# Design review: a minibinder against a bacterial arsenate reductase-related protein

The starting design is a 65-residue minibinder that lays its second and third helices across a mostly helical surface of its target, a bacterial protein classed with arsenate reductase and related proteins of the glutaredoxin family. All structures and binding outcomes here are computed, not measured.

Target sequence: MLRSLLMTRVSQVCHCAFCIDANALRLAQRSGGMAKVEAVATWRDSTLFSDQERAALAYAEAVSATPPVVDDALKAALRHHFSEQAITEMTSLLAFQNLSARFNAALDIPSQGLCVMPGEKHDA

Starting design: MKKVVYDFIKEAKKRHKGEPKKDAQIMAQLDYLKQLIDNGVSDNPSFYYEIMSYIQFDLDVFYGN

In silico complex, binder last:
Amino acid sequence: MLRSLLMTRVSQVCHCAFCIDANALRLAQRSGGMAKVEAVATWRDSTLFSDQERAALAYAEAVSATPPVVDDALKAALRHHFSEQAITEMTSLLAFQNLSARFNAALDIPSQGLCVMPGEKHDA
Amino acid sequence: MKKVVYDFIKEAKKRHKGEPKKDAQIMAQLDYLKQLIDNGVSDNPSFYYEIMSYIQFDLDVFYGN
């Protein structure tokens, strides 16, 4: 679930419609519903995320920013919750999603309509 | 783990359809996965299976099954 949560957030930050669709579906499947999917973009305002998830989400945003800024407070929060190997794995997944998301967004790869958000409509 | 990842890359490269944007994306993902396994980024098989699952999903969507 944590990996899908991070991949969804990166997809949103990078504005990749294809990636958002695919990762939101995976997150919904792994979390058993749409609650976390609907809350991830505004995770700071939600009670659905643990301190561990909140640290990882902050990291996903910081790594994906232009320029990326991972300050000392965020590094300390990560080390509190995650081993060095887990942080390296998370960083590798975040880089993977940034590569895919930025490529797809820049080339206008469209959403596949796999995960339709409540209140969201698609032209059929 | 290296054999599993290398076999996955080999099979994935066979599934292109001559769609330049999608082919380029898949190849970039596979090249990145190869770098991760070659550099020994993780001892954890679930990490590599996670990345392979993301690529497999894109392969299935881009090229159909």

On binder helix 2, K21, A24 and Q25 cover the region around target F103 and L107, while Q29, Y32 and L36 follow target S100, F96 and S92. Loop residue S42 hydrogen-bonds to target E89. On helix 3, E50 pairs with target R3 and R30, then I51, Y54 and I55 gather around target F96, and the far end reaches target F18.

## Q25→L and S46→D

Binder Q25 hydrogen-bonds to target S100 and N104, and binder S46 to target R3. With both substitutions, predicted engagement of the target intensifies, and this candidate becomes the running best.

L25 lies against target S100 and F103, D46 forms a salt bridge with target R3, and binder A28 reaches target L99. Burying leucine beside an aromatic ring and pairing opposite charges could each help, but their effects are not separated.

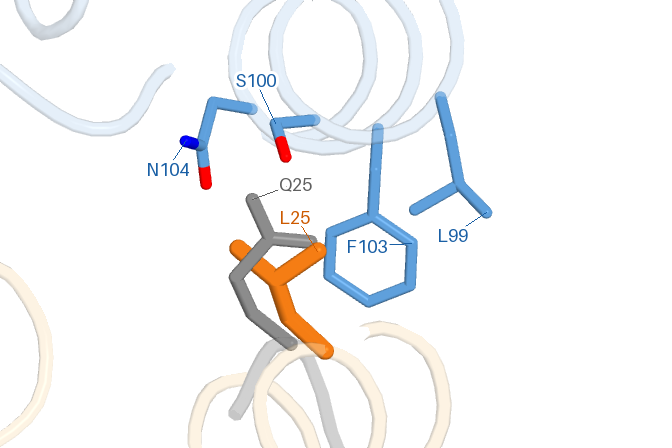
Q25→L beside target L99, S100, F103 and N104, with the old side chain gray, the new one orange and target residues blue. The close-ups each come from a single predicted structure, whose polar contacts are dashed; the text goes by what most predictions agree on, which may be fewer bonds.

## K21→Q, L25→A and Y32→D

Binder K21 touches target L107, L25 meets target S100 and F103, and Y32 spans target S92 and F96. The binder bearing these substitutions is predicted to engage less tightly than the running best.

Q21 keeps its contact, but A25 loses target S100 and D32 loses target S92. The shorter side chains probably cover this surface less well.

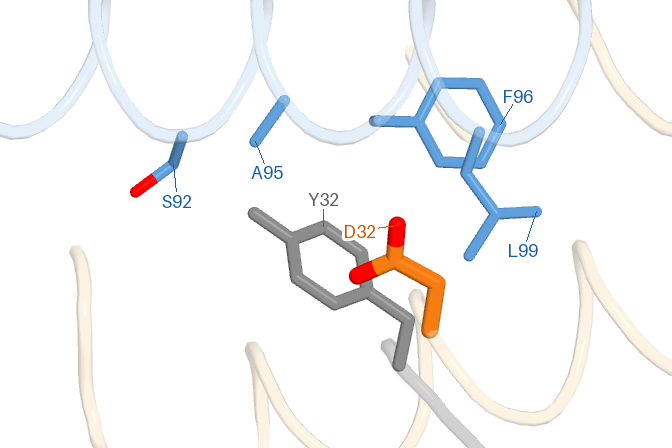
Y32→D with target S92, A95, F96 and L99.

## S42→P, E50→P and F57→Y

Binder S42 bonds to target E89, E50 pairs with target R30, and F57 rests against target A22 and L114. Put simply, these substitutions make the modelled binder stick far less tightly.

No reliable bound arrangement emerges. Proline at 50 is a plausible cause, since it removes a charge and interrupts the helix's backbone hydrogen bonding.

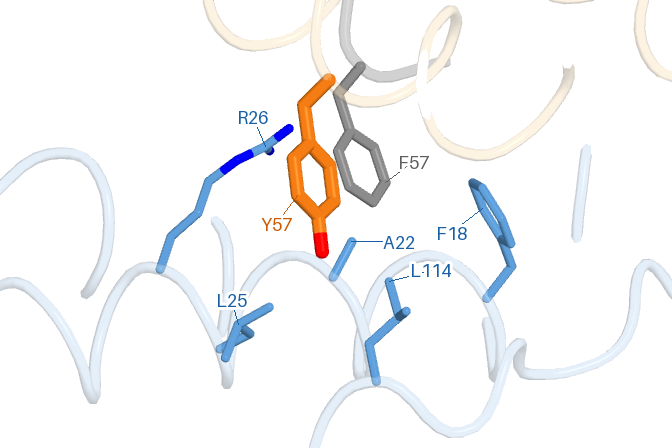
F57→Y near target F18, A22, L25, R26 and L114.

## S42→V and E50→M

Binder S42 offers a hydroxyl to target E89, and E50 a negative charge to target R30. This variant is predicted to engage far less strongly than the running best.

V42 still touches target E89, and M50 meets target R3 and M7, but both polar bonds disappear. Nonpolar side chains seem poorly matched to these charged partners.

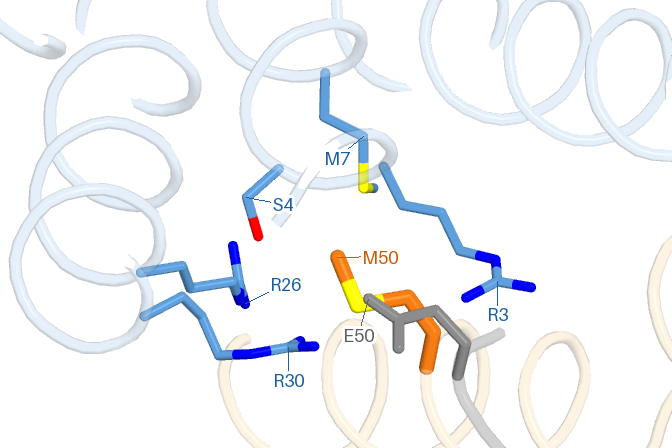
E50→M among target R3, S4, M7, R26 and R30.

## L25→Y, E50→Q and Y54→M

Binder L25 adjoins target F103, E50 pairs with target R30, and Y54 contacts target M7, R26 and F96. Incorporating these substitutions is expected to reduce affinity sharply.

Y25 gains hydrogen bonds to target S100 and N104. Losing the salt bridge at 50 and the ring at 54 may outweigh them.

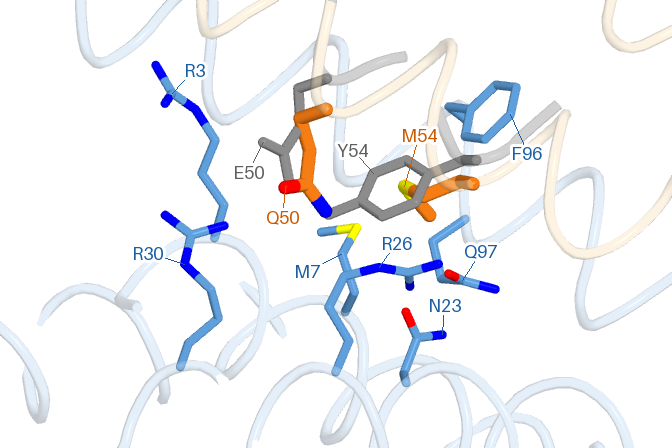
Y54→M and E50→Q with target R3, M7, N23, R26, R30, F96 and Q97.

## Y32→F and S42→T

Binder Y32 hydrogen-bonds to the backbone of target S92, and S42 bonds to target E89. The variant is predicted to associate about as readily as the running best, which stays in place.

F32 loses the backbone bond but contacts target S92, A95 and F96, while T42 bonds to target Q85 and E89. The ring at 32 appears to matter more than its hydroxyl, although T42 could be compensating.

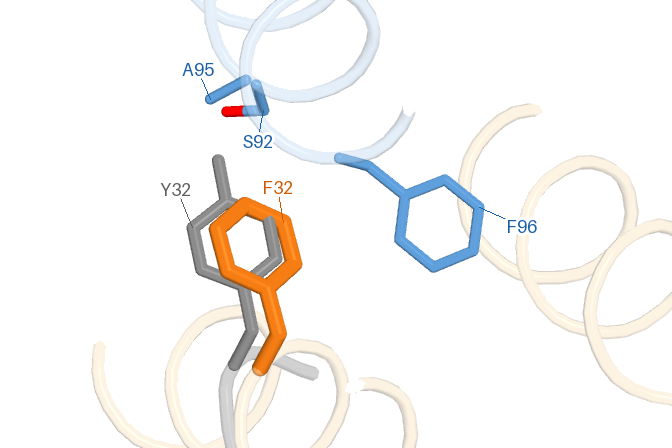
Y32→F beside target S92, A95 and F96.

## K21→L, L25→F and L36→F

Binder K21, L25 and L36 touch target L107, F103 and S92, respectively. Predicted engagement by this variant wanes.

F25 adds target N104 and F36 adds target F96, while binder Y32 loses its backbone bond and meets target A95 and L99. The larger rings may nudge helix 2 into a less favorable fit.

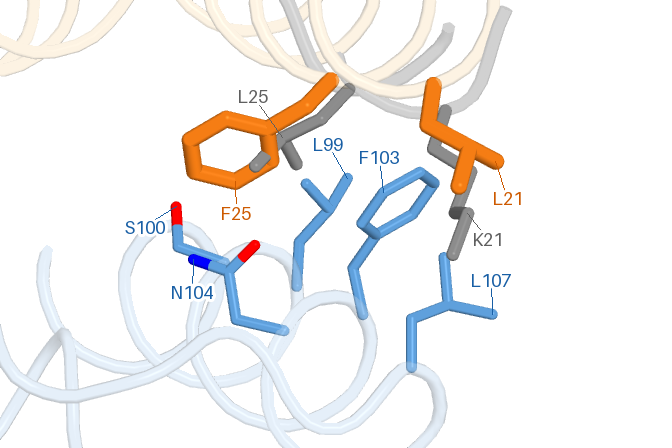
L25→F and K21→L with target L99, S100, F103, N104 and L107.

## L25→Y, S42→K and F47→R

Binder L25 sits by target F103, S42 bonds to target E89, and F47 covers target E89, S92 and L93. The binder bearing these substitutions is expected to engage far less tightly than the running best.

Its placement is uncertain. Although target E89 could attract the new positive charges, burying arginine in place of a phenyl ring may be costly.

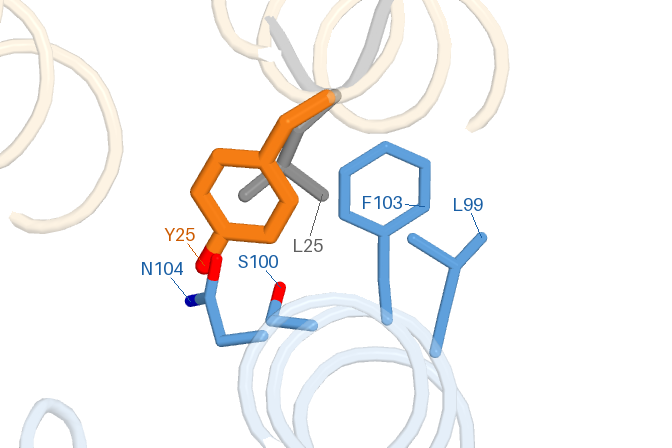
L25→Y, laid onto the earlier design's pose, with target L99, S100, F103 and N104.

## Y32→H and I51→Y

Binder Y32 and I51 both contact target F96, from different helices. In short, this pair makes the modelled binder stick much less tightly.

H32 retains only target S92, while Y51 keeps target L93 and F96. Histidine probably covers the target ring less well, and tyrosine may be too bulky at 51.

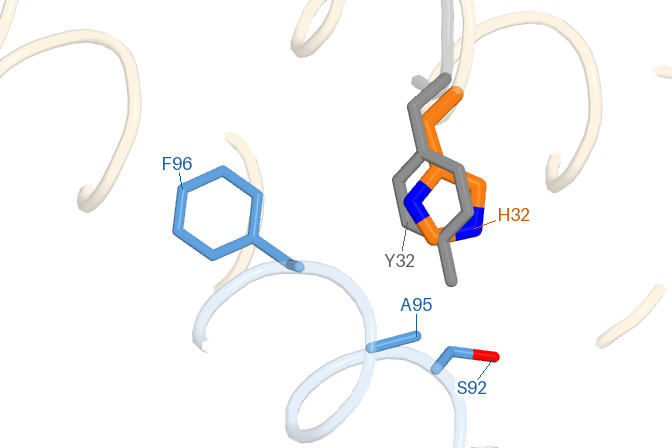
Y32→H near target S92, A95 and F96.

## L25→P and S53→A

Binder L25 meets target S100 and F103, while S53 only grazes target R26. This candidate is predicted to engage far less strongly than the running best.

P25 keeps only target F103, and A53 remains peripheral. Distortion of helix 2 by proline is the likelier explanation.

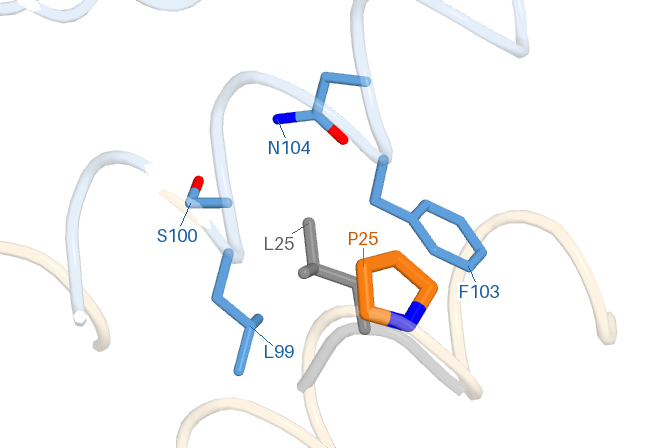
L25→P beside target L99, S100, F103 and N104.

## V41→N, F47→Y and Y54→W

Binder V41 skims target T88 and S92, F47 reaches target L93, and Y54 lies among target M7, R26 and F96. Incorporating these substitutions greatly reduces predicted affinity.

N41 and Y47 both hydrogen-bond to target S92. W54 turns toward target C19, A22 and N23, and binder D58 loses target F18. Extra bulk may unsettle helix 3 despite the new bonds.

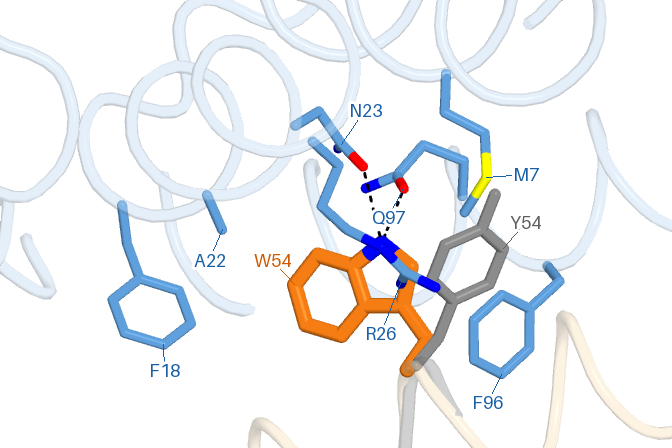
Y54→W among target M7, F18, A22, N23, R26, F96 and Q97.

## L25→W and E50→D

Binder L25 contacts target S100 and F103, and E50 pairs with target R30. The modelled variant associates far less readily than the running best.

D50 forms salt bridges with target R3, R26 and R30. W25 reaches target L99, but binder K21, A28 and Q29 each lose an interaction. Tryptophan may displace helix 2, and the added charge pairing does not rescue the combination.

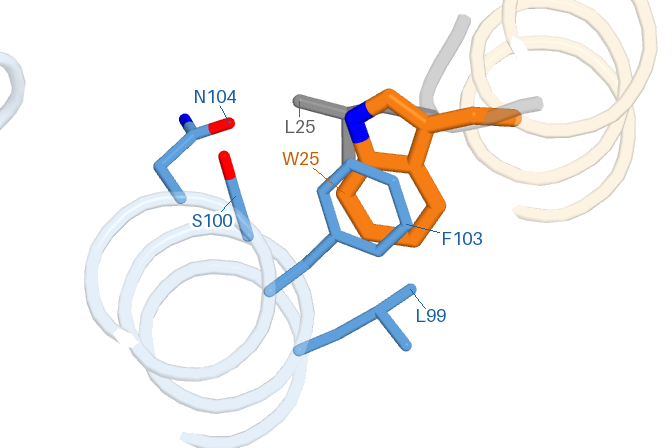
L25→W with target L99, S100, F103 and N104.

## L25→F, S53→K and F62→L

Binder L25 adjoins target F103, S53 is just within reach of target R26, and F62 rests on target F18. Predicted engagement by this variant falls steeply.

F25 extends to target N104 and I109, K53 finds no lasting partner, and L62 leaves target F18. Losing that aromatic pairing and placing lysine near arginine could both contribute.

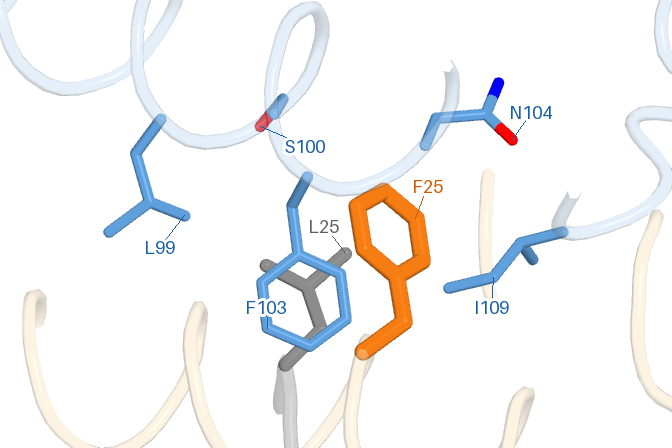
L25→F near target L99, S100, F103, N104 and I109.

## Y32→I, N44→K and I55→F

Binder Y32 and I55 flank target F96, while N44 lightly brushes target R3, Q85 and E89. The binder bearing these substitutions is predicted to engage much less tightly than the running best.

The complex is too uncertain to assign contacts. Reshaping both sides of the pocket for target F96 may spoil its fit.

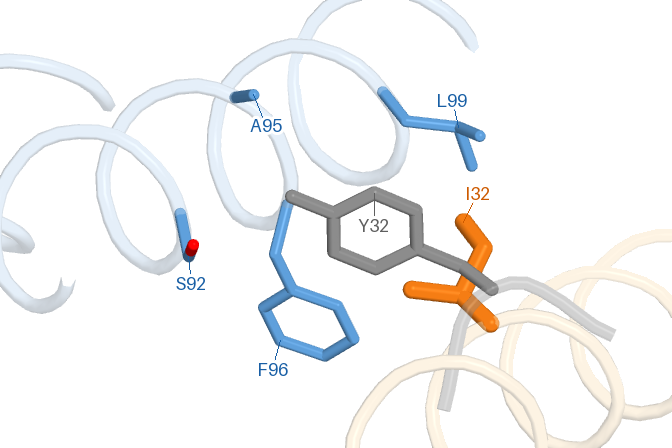
Y32→I beside target S92, A95, F96 and L99.

## V41→N and I55→K

Binder V41 lies at the edge of target T88 and S92, and I55 presses against target F96. Put simply, the pair is expected to make the binder stick far less tightly.

No dependable pose results. Lysine probably pays heavily for shedding water in a nonpolar site.

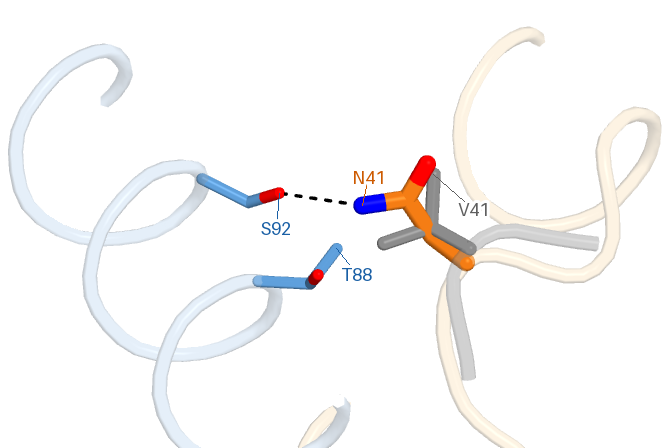
V41→N with target T88 and S92.

## L25→D and F57→I

Binder L25 contacts target S100 and F103, and F57 spans target A22 and L114. This variant is computed to engage less strongly than the running best.

D25 keeps only target F103, and I57 only target A22. A carboxylate likely suits the aromatic neighbor poorly, while isoleucine lacks phenylalanine's reach.

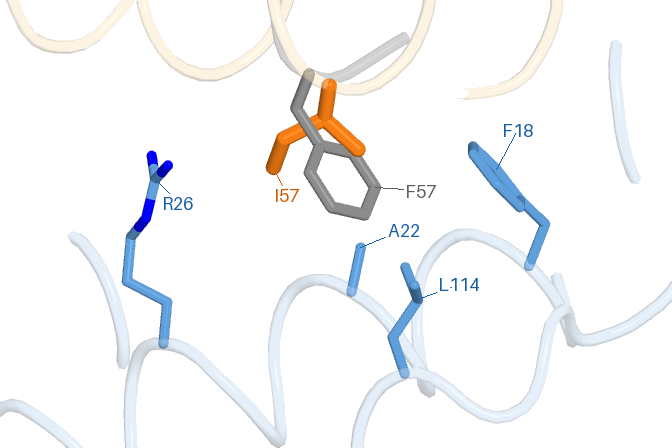
F57→I near target F18, A22, R26 and L114.

## Y32→E, N44→R and I55→V

Binder Y32 and I55 meet target F96, and N44 sits loosely near target R3 and E89. Incorporating these substitutions lowers predicted affinity.

R44 forms a salt bridge with target E89 but approaches the like charge of target R3. That repulsion may offset the gain, and E32 and V55 probably cover target F96 less fully, though both still touch it.

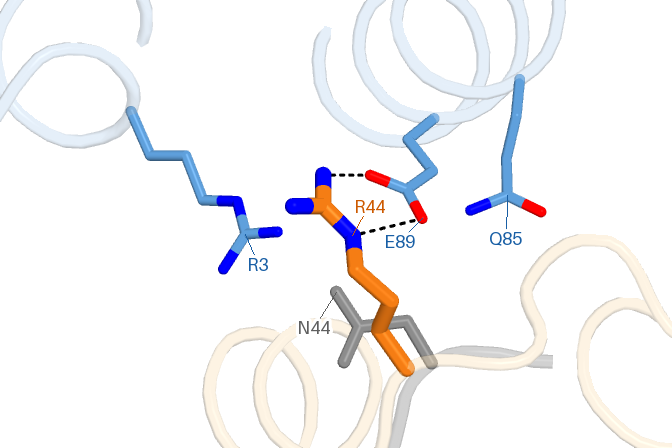
N44→R among target R3, Q85 and E89.

## K21→R, L36→Y and Y54→F

Binder K21 touches target L107, L36 touches target S92, and Y54 meets target M7, R26 and F96. The variant is expected to associate less readily than the running best.

Y36 takes over binder Y32's bond to the backbone of target S92. F54 reaches target Q97 and S100 with no hydroxyl to offer them. Either change could account for the decline.

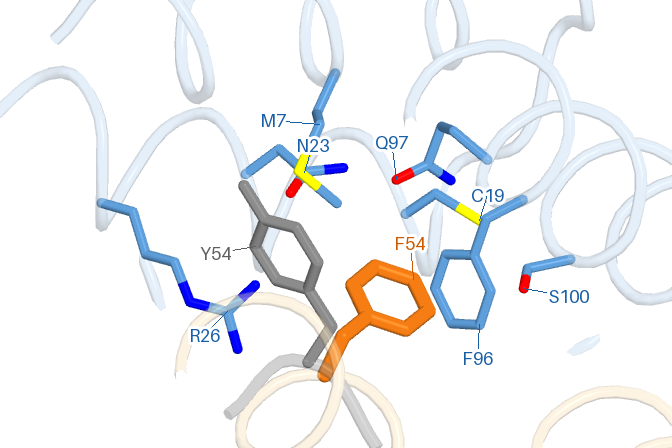
Y54→F with target M7, C19, N23, R26, F96, Q97 and S100.

## H16→M, K22→Y and S53→D

Binder H16 and K22 have no persistent target contact, and S53 only skirts target R26. Predicted engagement by this variant intensifies, and all three substitutions are kept.

M16 stays off the interface, Y22 grazes target I109, and D53 remains marginal. Binder Y54 leaves target R26 and hydrogen-bonds to target Q97, while binder F47 and I51 lose target L93. The contacts do not clearly explain the gain, although a more negative binder may suit the nearby target arginines.

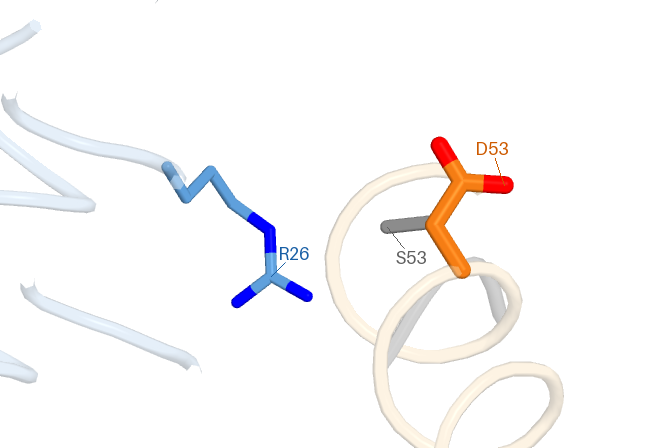
S53→D beside target R26.

## The design with Q25→L, S46→D, H16→M, K22→Y and S53→D

This is the best design overall. It is predicted to bind far better than the start, with a confidently modelled interface.

Final sequence: MKKVVYDFIKEAKKRMKGEPKYDALIMAQLDYLKQLIDNGVSDNPDFYYEIMDYIQFDLDVFYGN

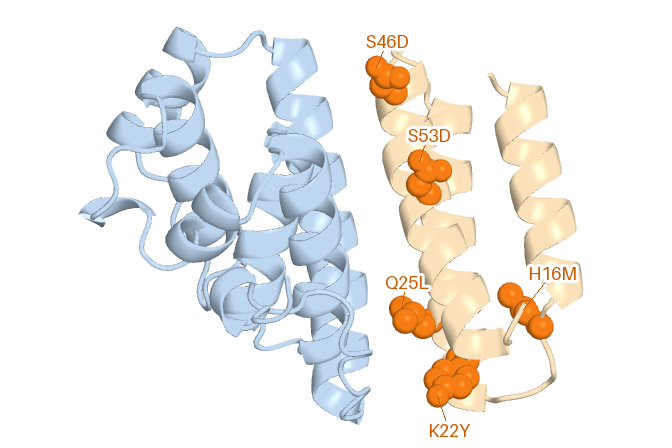
The whole final complex, with the target pale blue, the binder pale orange and side chains that differ from the start as orange spheres.

## What this target wants from a binder

The predictions favor a snug, largely nonpolar enclosure of target F96. In the binder, that means tyrosine or phenylalanine at 32, isoleucine at 51 and 55, and tyrosine at 54, which can also bond to target Q97. Leucine is the favored choice at 25 beside target F103, as is phenylalanine at 47 over target E89 and S92, and at 57 and 62 around target F18.

At the charged edge, they favor binder D46 and E50 facing target R3 and R30, and a small hydroxyl-bearing residue at 42 for target E89. Binder M16, Y22 and D53 are worth keeping as a group despite their scant contact.

The predictions disfavor proline within the helices, larger rings at 25, 36, 51 or 54, charges at 25, 32, 47 or 55, and positive residues near the target's arginines. Extra hydrogen bonds or salt bridges do not by themselves ensure better predicted binding. Because every candidate combines substitutions, each single-position preference remains an inference.